Q: The target is protein-N(pi)-phosphohistidine--D-fructose phosphotransferase, with this sequence: MKIIAITACPTGIAHTYMAAECLERAGAQLGHQVKVETQGAMGVENRLTEDDIAGADALILAADIPVTGRERFDGVPRILEVPVQQAIRNPAEIFGRLP

The starting antibody Fv is: VH: QVQLVQSGAEVKKPGASVKVSCKAFGYTFTDYPIHWVRQAPGQGLEWVGWIGTKIGIAKYAQKFQGRVTMTRDTSISTAYMELSRLRSDDTAVYYCARQFRKGDYTYFDVWGQGTMVTVSS VL: DIQMTQSPSSVSASVGDRVTIACRASQDINIYLNWYQQRPGKAPQLLIYAASNLQSGVPSRFSGSGSGTDFTLTINSLQPEDFATYYCQQALSATWTFGGGTKLEIK

Co-folded model of the target and the binder:
Amino acid sequence: MKIIAITACPTGIAHTYMAAECLERAGAQLGHQVKVETQGAMGVENRLTEDDIAGADALILAADIPVTGRERFDGVPRILEVPVQQAIRNPAEIFGRLP
Amino acid sequence: QVQLVQSGAEVKKPGASVKVSCKAFGYTFTDYPIHWVRQAPGQGLEWVGWIGTKIGIAKYAQKFQGRVTMTRDTSISTAYMELSRLRSDDTAVYYCARQFRKGDYTYFDVWGQGTMVTVSS
Amino acid sequence: DIQMTQSPSSVSASVGDRVTIACRASQDINIYLNWYQQRPGKAPQLLIYAASNLQSGVPSRFSGSGSGTDFTLTINSLQPEDFATYYCQQALSATWTFGGGTKLEIK
């Protein structure tokens, strides 16, 4: 599947970037194409493009705070909202909720 | 109450363009994407694309890439689909439909009445 | 892209009959399948989402079942207003593919 994600936590530091890495790694091991935008203390990094969003089968919203530009994803077939900590501790379970 | 109302039937020659409108009533237009689906006479439903109504991000089916443009005007709660370089096999009824999301599930819950577009020499 | 195959392409039945319509996906789509009804000359209308959930206002004589690749729509005790074309749609991927349709005609 083609999967996009956003990670964002209140401090915007370690957990935001750890969750992004965990999602990318676990998704790749399960055979998915994964791109993660981080909305951290350094601002938005690895920003999802219009093509990334338009082509995505699912969004993993791993955010403990409101994300910037959530309306971009209104047309994505499936949106999974999860705590940032779940993306760090058990990313495989998140992908297991996708077919 | 919740309703999508489309523009009237169009007759076009091959090579021309057509722009179909879809006006929303009874709900907040910018909260829901609009999909376009066509149906050739006697045939099934074929997905054309969608547009996000708040920001205008659009996705087109590969078959229409390069010939279709989807836009919207949020001030009048209206979505548009423009199809260019028309051919006779573009003759179809073109529907707009609202994308609704309930939990993890997505579907088209409200449809416009359809716009017949006829392409003939 | 995910291909959706419906069978039969048409069926003739009488009021009061039970009708079953099949939809098959070219790959596993879990339960992300919708059913639409289209009466002659009208726009499609949502009947069922997520394989088995009836949309608000849909009569209980309609039911959906299945998961993975094989899905069915069942109409119990057919009514005159049920003579229509029925479409399945996959909602797993961003291609939103419809089945070819099943036309239900009065016998």
């Amino acid at each position: 599947m083609k999967i996009i994600a956003i990670t964002a936590c209140p401090t915007g530091i370690a957990h935001t970037y750890m969750a992004a890495e965990c999602l990318e790694r676990a998704g790749a091991q399960l055979g998915h194409q994964v791109k993660v935008e981080t909305q951290g203390a350094m601002g938005v990094e690895n920003r999802l493009t219009e093509d990334d969003i338009a082509g995505a089968d699912a969004l993993i919203l791993a955010a403990d705070i409101p994300v910037t530009g959530r309306e971009r994803f209104d047309g994505v077939p499936r949106i999974l909202e999860v705590p940032v900590q779940q993306a760090i501790r058990n990313p495989a379970e998140i992908f297991g909720r996708l077919p | 109450q919740v309703q999508l109302v489309q523009s009237g039937a169009e007759v076009k020659k091959p090579g021309a363009s057509v722009k179909v409108s879809c006006k929303a009533f009874g709900y907040t237009f910018t909260d829901y994407p609009i999909h376009w689906v066509r149906q050739a006479p006697g045939q099934g439903l074929e997905w054309v694309g969608w547009i996000g109504t708040k920001i205008g991000i659009a996705k087109y089916a590969q078959k229409f890439q390069g010939r279709v443009t989807m836009t919207r005007d949020t001030s009048i709660s209206t979505a548009y689909m423009e199809l260019s370089r028309l051919r006779s096999d573009d003759t179809a009824v073109y529907y707009c439909a609202r994308q609704f999301r309930k939990g993890d599930y997505t579907y088209f819950d409200v449809w416009g009445q359809g716009t017949m577009v006829t392409v003939s020499s | 892209d995910i291909q959706m195959t419906q069978s039969p392409s048409s069926v003739s039945a009488s009021v009061g009959d039970r009708v079953t319509i099949a939809c098959r996906a070219s790959q596993d789509i879990n339960i992300y399948l919708n059913w639409y009804q289209q009466r002659p000359g009208k726009a499609p209308q949502l009947l069922i989402y997520a394989a088995s959930n009836l949309q608000s206002g849909v009569p209980s004589r309609f039911s959906g079942s299945g998961s993975g690749t094989d899905f069915t729509l069942t109409i119990n005790s057919l009514q005159p207003e049920d003579f229509a074309t029925y479409y399945c749609q996959q909602a797993l991927s961003a291609t939103w593919t419809f089945g070819g349709g099943t036309k239900l005609e009065i016998k």

A: Every structure and binding outcome here comes from computation rather than measurement.

Q: Numbering sequentially along the binder's heavy chain (HC) and light chain (LC), what happens to affinity with L to V at LC position 92?

A: Predicted affinity rises, and this mutant becomes the running best. Both side chains rest against target P99 from CDR-L3, while HC I55 loses contact with target R72 and LC A94 with target P77. The compact valine may fit better beside the proline, though the contacts alone don't explain the gain.

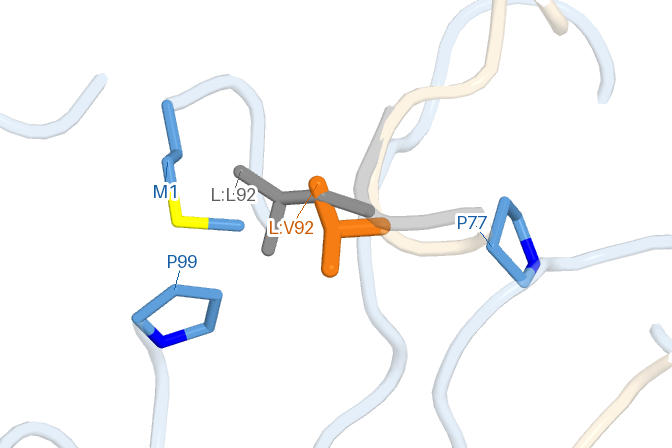
L to V at LC position 92, with the old side chain gray, the new one orange, and target M1, P77 and P99 blue. Dashes in these pictures mark polar contacts in a single prediction; the text counts only contacts that most of the models share.

Q: What would you anticipate from S to K at LC position 93?

A: Essentially no change in predicted binding, so serine stays. This CDR-L3 serine only grazes target D57 and P77. Lysine forms a salt bridge with D57, and LC A94 regains P77, but the cost of desolvating and ordering a lysine may cancel the benefit.

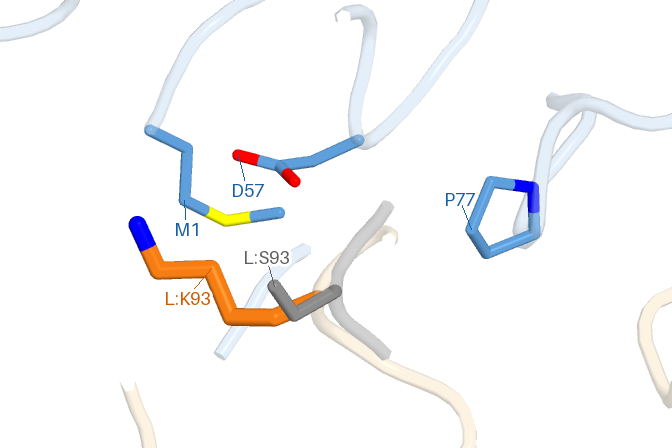
S to K at LC position 93, with target M1, D57 and P77.

Q: Good or bad for binding: I to T at HC position 57?

A: Bad, by prediction. Isoleucine in CDR-H2 lies against E50, I53 and R72 on the target's helices, whereas threonine holds no consistent contact. HC I55 recovers target R72, but that apparently cannot replace the larger, nonpolar side chain.

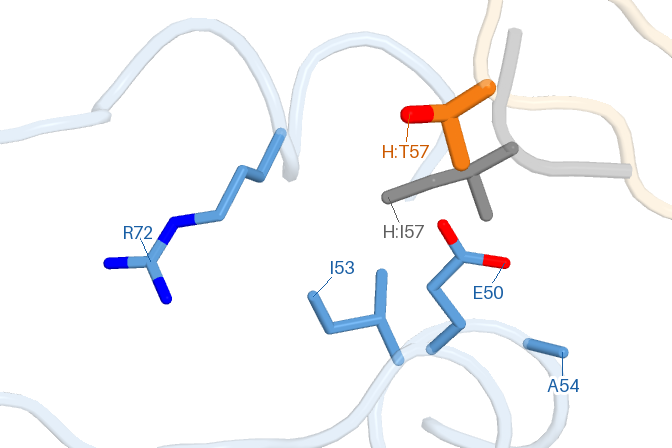
I to T at HC position 57, with target E50, I53, A54 and R72.

Q: How does affinity respond to I to V at HC position 55?

A: It is predicted to rise, and the edit joins the running best. This CDR-H2 residue touches target E71 both before and after losing a methyl group, so the contacts offer no clear reason.

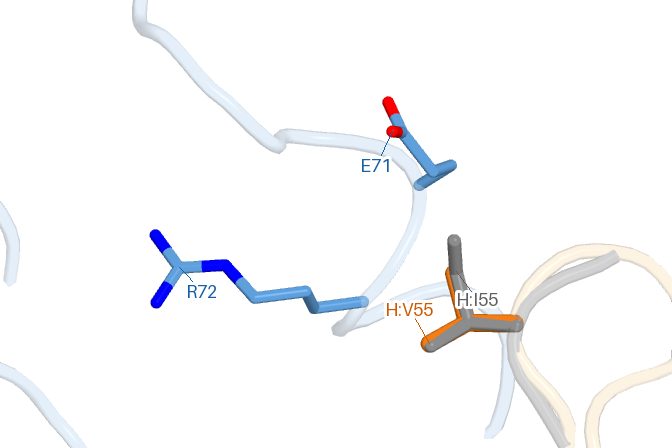
I to V at HC position 55, with target E71 and R72.

Q: What would you expect from S to R at LC position 93?

A: A decline in computed binding. Where serine hardly reaches the target, arginine lies against M1 and D57 and forms a salt bridge with the latter. LC A94 trades target G55 for P77. Since lysine also bridges to D57 without benefit, that pairing seems worth little, and the bulkier arginine may nudge the loop unfavorably.

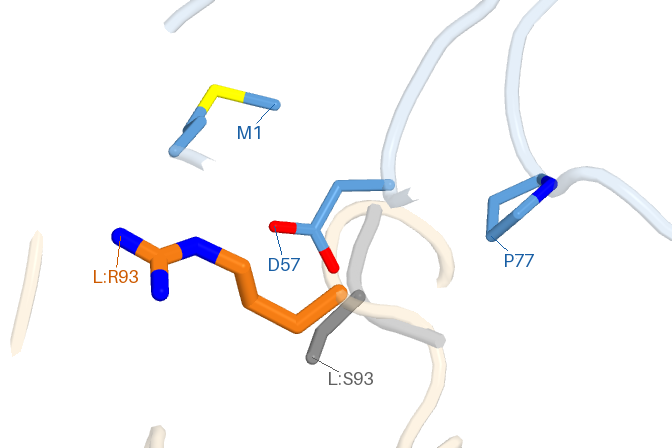
S to R at LC position 93, with target M1, D57 and P77.

Q: Is D to Y at HC position 104 good or bad?

A: Very bad for predicted binding. In the running best, this CDR-H3 aspartate forms salt bridges with target R78 and R97, and its backbone hydrogen-bonds to R78. The mutant cannot be placed reliably on the target, so its contacts are unknown. Losing a negative charge beside two arginines is a plausible cause.

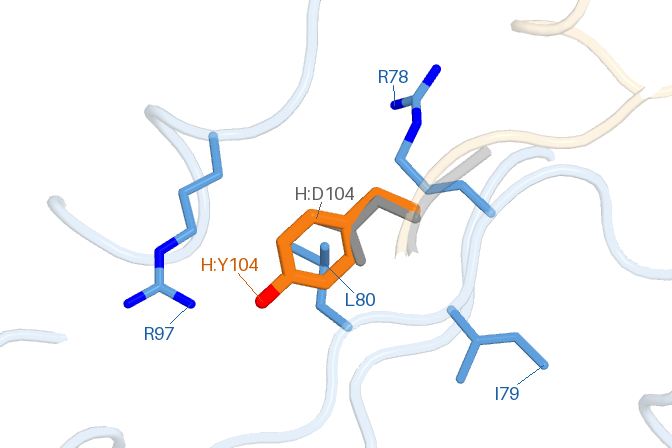
D to Y at HC position 104, with target R78, I79, L80 and R97.

Q: What does A to I at HC position 58 do to affinity?

A: Modelled affinity rises, and the edit is carried forward. Either residue only brushes target A54, but neighboring HC I57 now settles against that alanine. The benefit may be indirect, with the branched side chain helping to position CDR-H2.

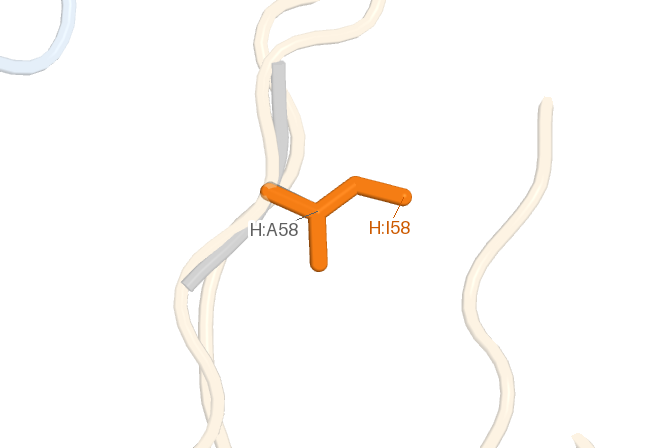
A to I at HC position 58, with no target residue near enough to be drawn.

Q: What outcome would you anticipate for K to L at HC position 54?

A: A predicted decline. Both residues contact target E71 from CDR-H2, and LC A94 loses target G55 in the mutant. Leucine preserves the packing but removes a positive charge, which probably suits the nearby glutamate.

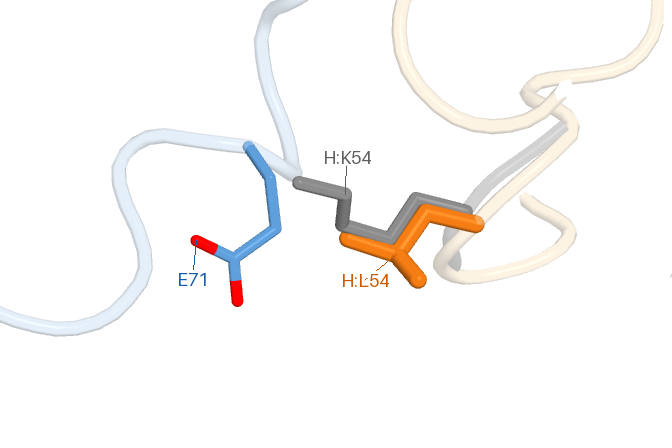
K to L at HC position 54, with target E71.

Q: Good or bad: V to M at LC position 92?

A: Bad, the predictions say. Methionine keeps valine's contact with target P99, reaches M1 and R78, and adds a hydrogen bond from its backbone to R78. However, LC Y32 loses its own hydrogen bond to that arginine, and LC A94 leaves target G55. With leucine also behind valine, longer side chains seem to fit less well here.

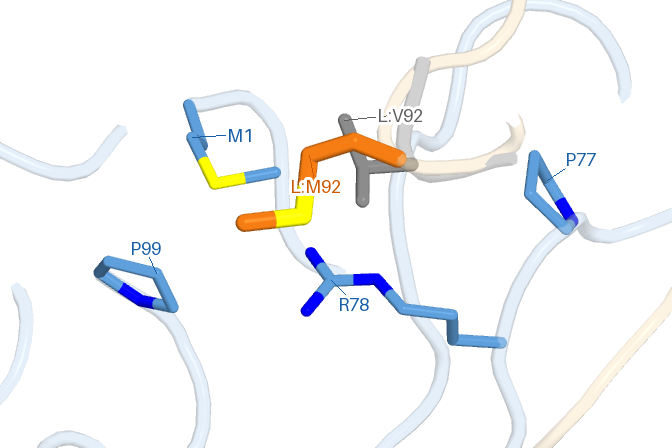
V to M at LC position 92, with target M1, P77, R78 and P99.

Q: What happens to affinity with Y to D at LC position 32?

A: Predicted affinity falls sharply. The CDR-L1 tyrosine both lies against target R78 and hydrogen-bonds to it. Aspartate substitutes a salt bridge, and HC D104 gains contact with the same arginine. An aromatic ring can support an arginine's broad, flat end, and a short acid apparently cannot make up for that.

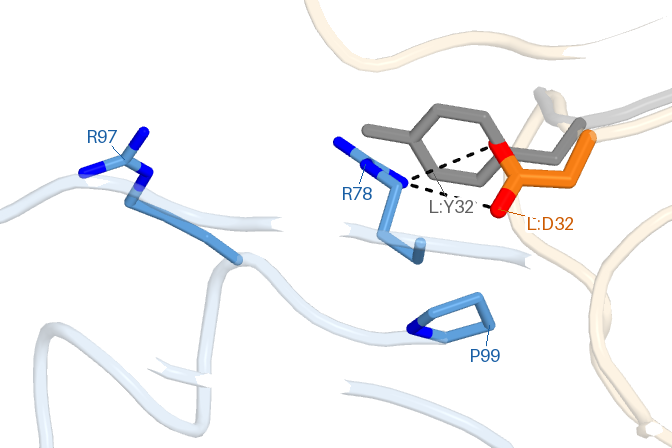
Y to D at LC position 32, with target R78, R97 and P99.

Q: What would you expect of P to Q at HC position 33?

A: A large decline in modelled binding. Glutamine, like the CDR-H1 proline, meets target D74 and G75, but HC Q99 loses its contact with G75. Proline's compact, rigid ring may let the target approach more closely.

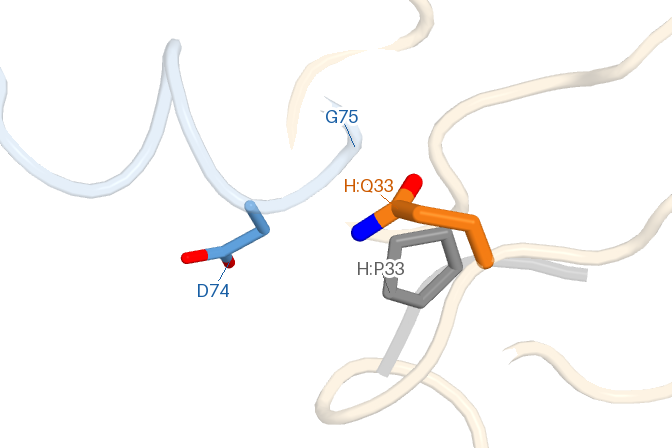
P to Q at HC position 33, with target D74 and G75.

Q: Is I to Y at LC position 29 good or bad for binding?

A: It is predicted to be bad. Both residues scarcely reach target P99, so the contacts leave this unexplained. One possibility is that isoleucine supports the shape of CDR-L1 in a way the larger ring cannot.

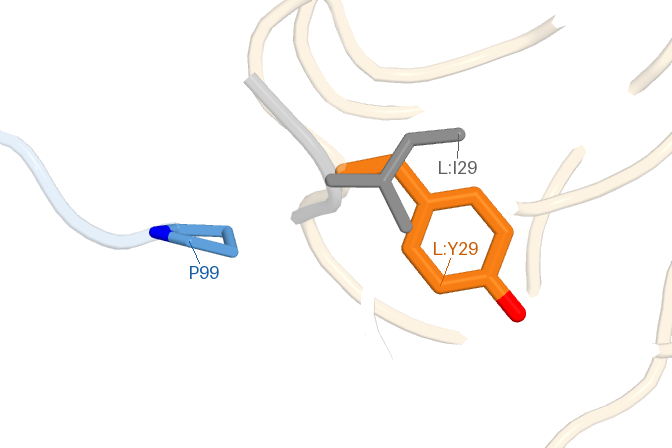
I to Y at LC position 29, with target P99.

Q: Where does affinity go with K to W at HC position 59?

A: Computed affinity falls. Lysine in CDR-H2 touches target A54, and tryptophan covers both A54 and G55. The rigid ring may sit awkwardly at this helix end, or the lysine's charge may matter.

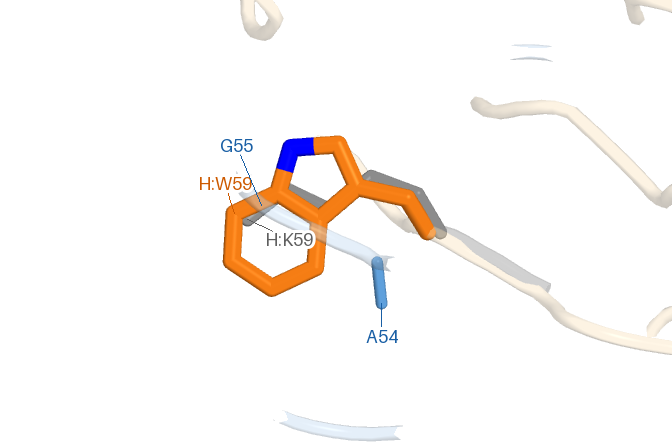
K to W at HC position 59, with target A54 and G55.

Q: What do you anticipate from P to L at HC position 33?

A: A steep predicted decline. Leucine retains target D74 and G75, but HC Q99 again loses G75, and target A54 contacts HC W50 instead of HC I57. Polar and nonpolar replacements both fare badly, which suggests that proline's shape is what counts.

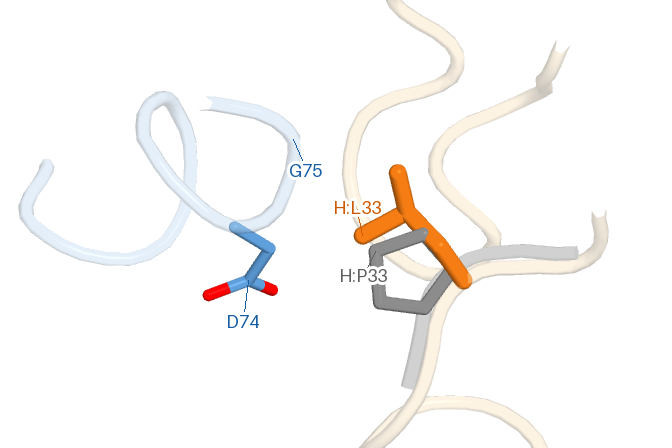
P to L at HC position 33, with target D74 and G75.

Q: Good or bad for binding: V to Y at HC position 55?

A: Neither, as modelled, so valine stays. In the running best, valine touches target E71 and R72, and tyrosine does likewise. HC K54 gains a salt bridge with target E71 while HC I57 loses target A54, changes that may offset each other. Small size alone therefore seems unlikely to explain valine's advantage over isoleucine.

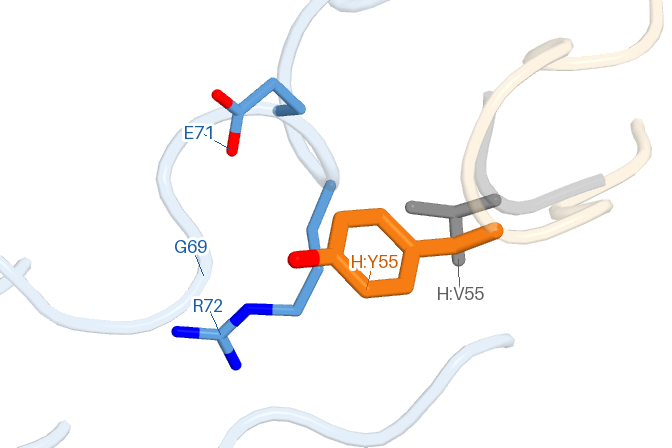
V to Y at HC position 55, with target G69, E71 and R72.

Q: How does affinity respond to N to E at LC position 30?

A: Predicted affinity holds steady, and the running best is unchanged. The CDR-L1 asparagine touches target P99, and glutamate adds contact with target L98 and a salt bridge to R78. The attraction may only repay the cost of drawing the charges out of water.

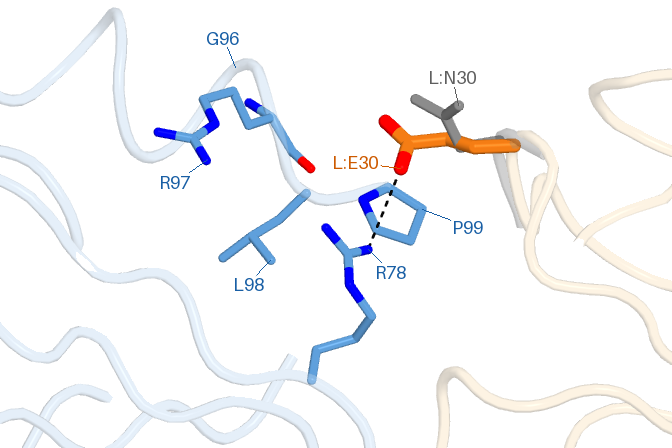
N to E at LC position 30, with target R78, L98 and P99 among the residues drawn.

Q: Which design comes out best overall?

A: The one combining L to V at LC position 92, I to V at HC position 55 and A to I at HC position 58. It is predicted to bind far better than the start, with a confidently modelled interface. Its sequence is: VH: QVQLVQSGAEVKKPGASVKVSCKAFGYTFTDYPIHWVRQAPGQGLEWVGWIGTKVGIIKYAQKFQGRVTMTRDTSISTAYMELSRLRSDDTAVYYCARQFRKGDYTYFDVWGQGTMVTVSS VL: DIQMTQSPSSVSASVGDRVTIACRASQDINIYLNWYQQRPGKAPQLLIYAASNLQSGVPSRFSGSGSGTDFTLTINSLQPEDFATYYCQQAVSATWTFGGGTKLEIK

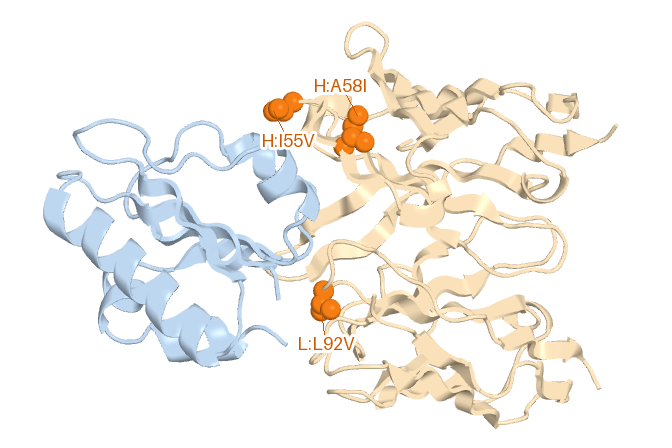
The whole final complex, with the target pale blue, the binder pale orange and the side chains that differ from the start as orange spheres.

Q: What does this target want from a binder?

A: Along the target's helices, the predictions favor a close fit: proline at HC 33 against target D74 and G75, and nonpolar isoleucine at HC 57 against target E50, I53, A54 and R72, with another isoleucine beside it at HC 58. They prefer lysine at HC 54 and HC 59, and accept valine or tyrosine at HC 55.

Around target R78 and P99, they favor an aromatic, hydrogen-bonding tyrosine at LC 32 and a compact valine at LC 92. Aspartate is strongly preferred to tyrosine at HC 104, although its salt bridges do not appear in the final model.

That model also has HC R101 hydrogen-bonding to the target backbone at D74, V76 and P77, HC T106 doing so at P77, and the LC A94 backbone bonding to target D57. HC W50 and HC Q99 rest on target G75, and LC W96 on target P77. No mutant varies these binder residues, so their importance is inferred from structure alone.

The predictions argue most strongly against replacing HC P33, HC D104 or LC Y32. They also disfavor large rings at LC 29 and HC 59, longer side chains at LC 92, and arginine at LC 93. They give no reason to add a salt bridge for its own sake, since none of the mutants that gain one improves predicted binding.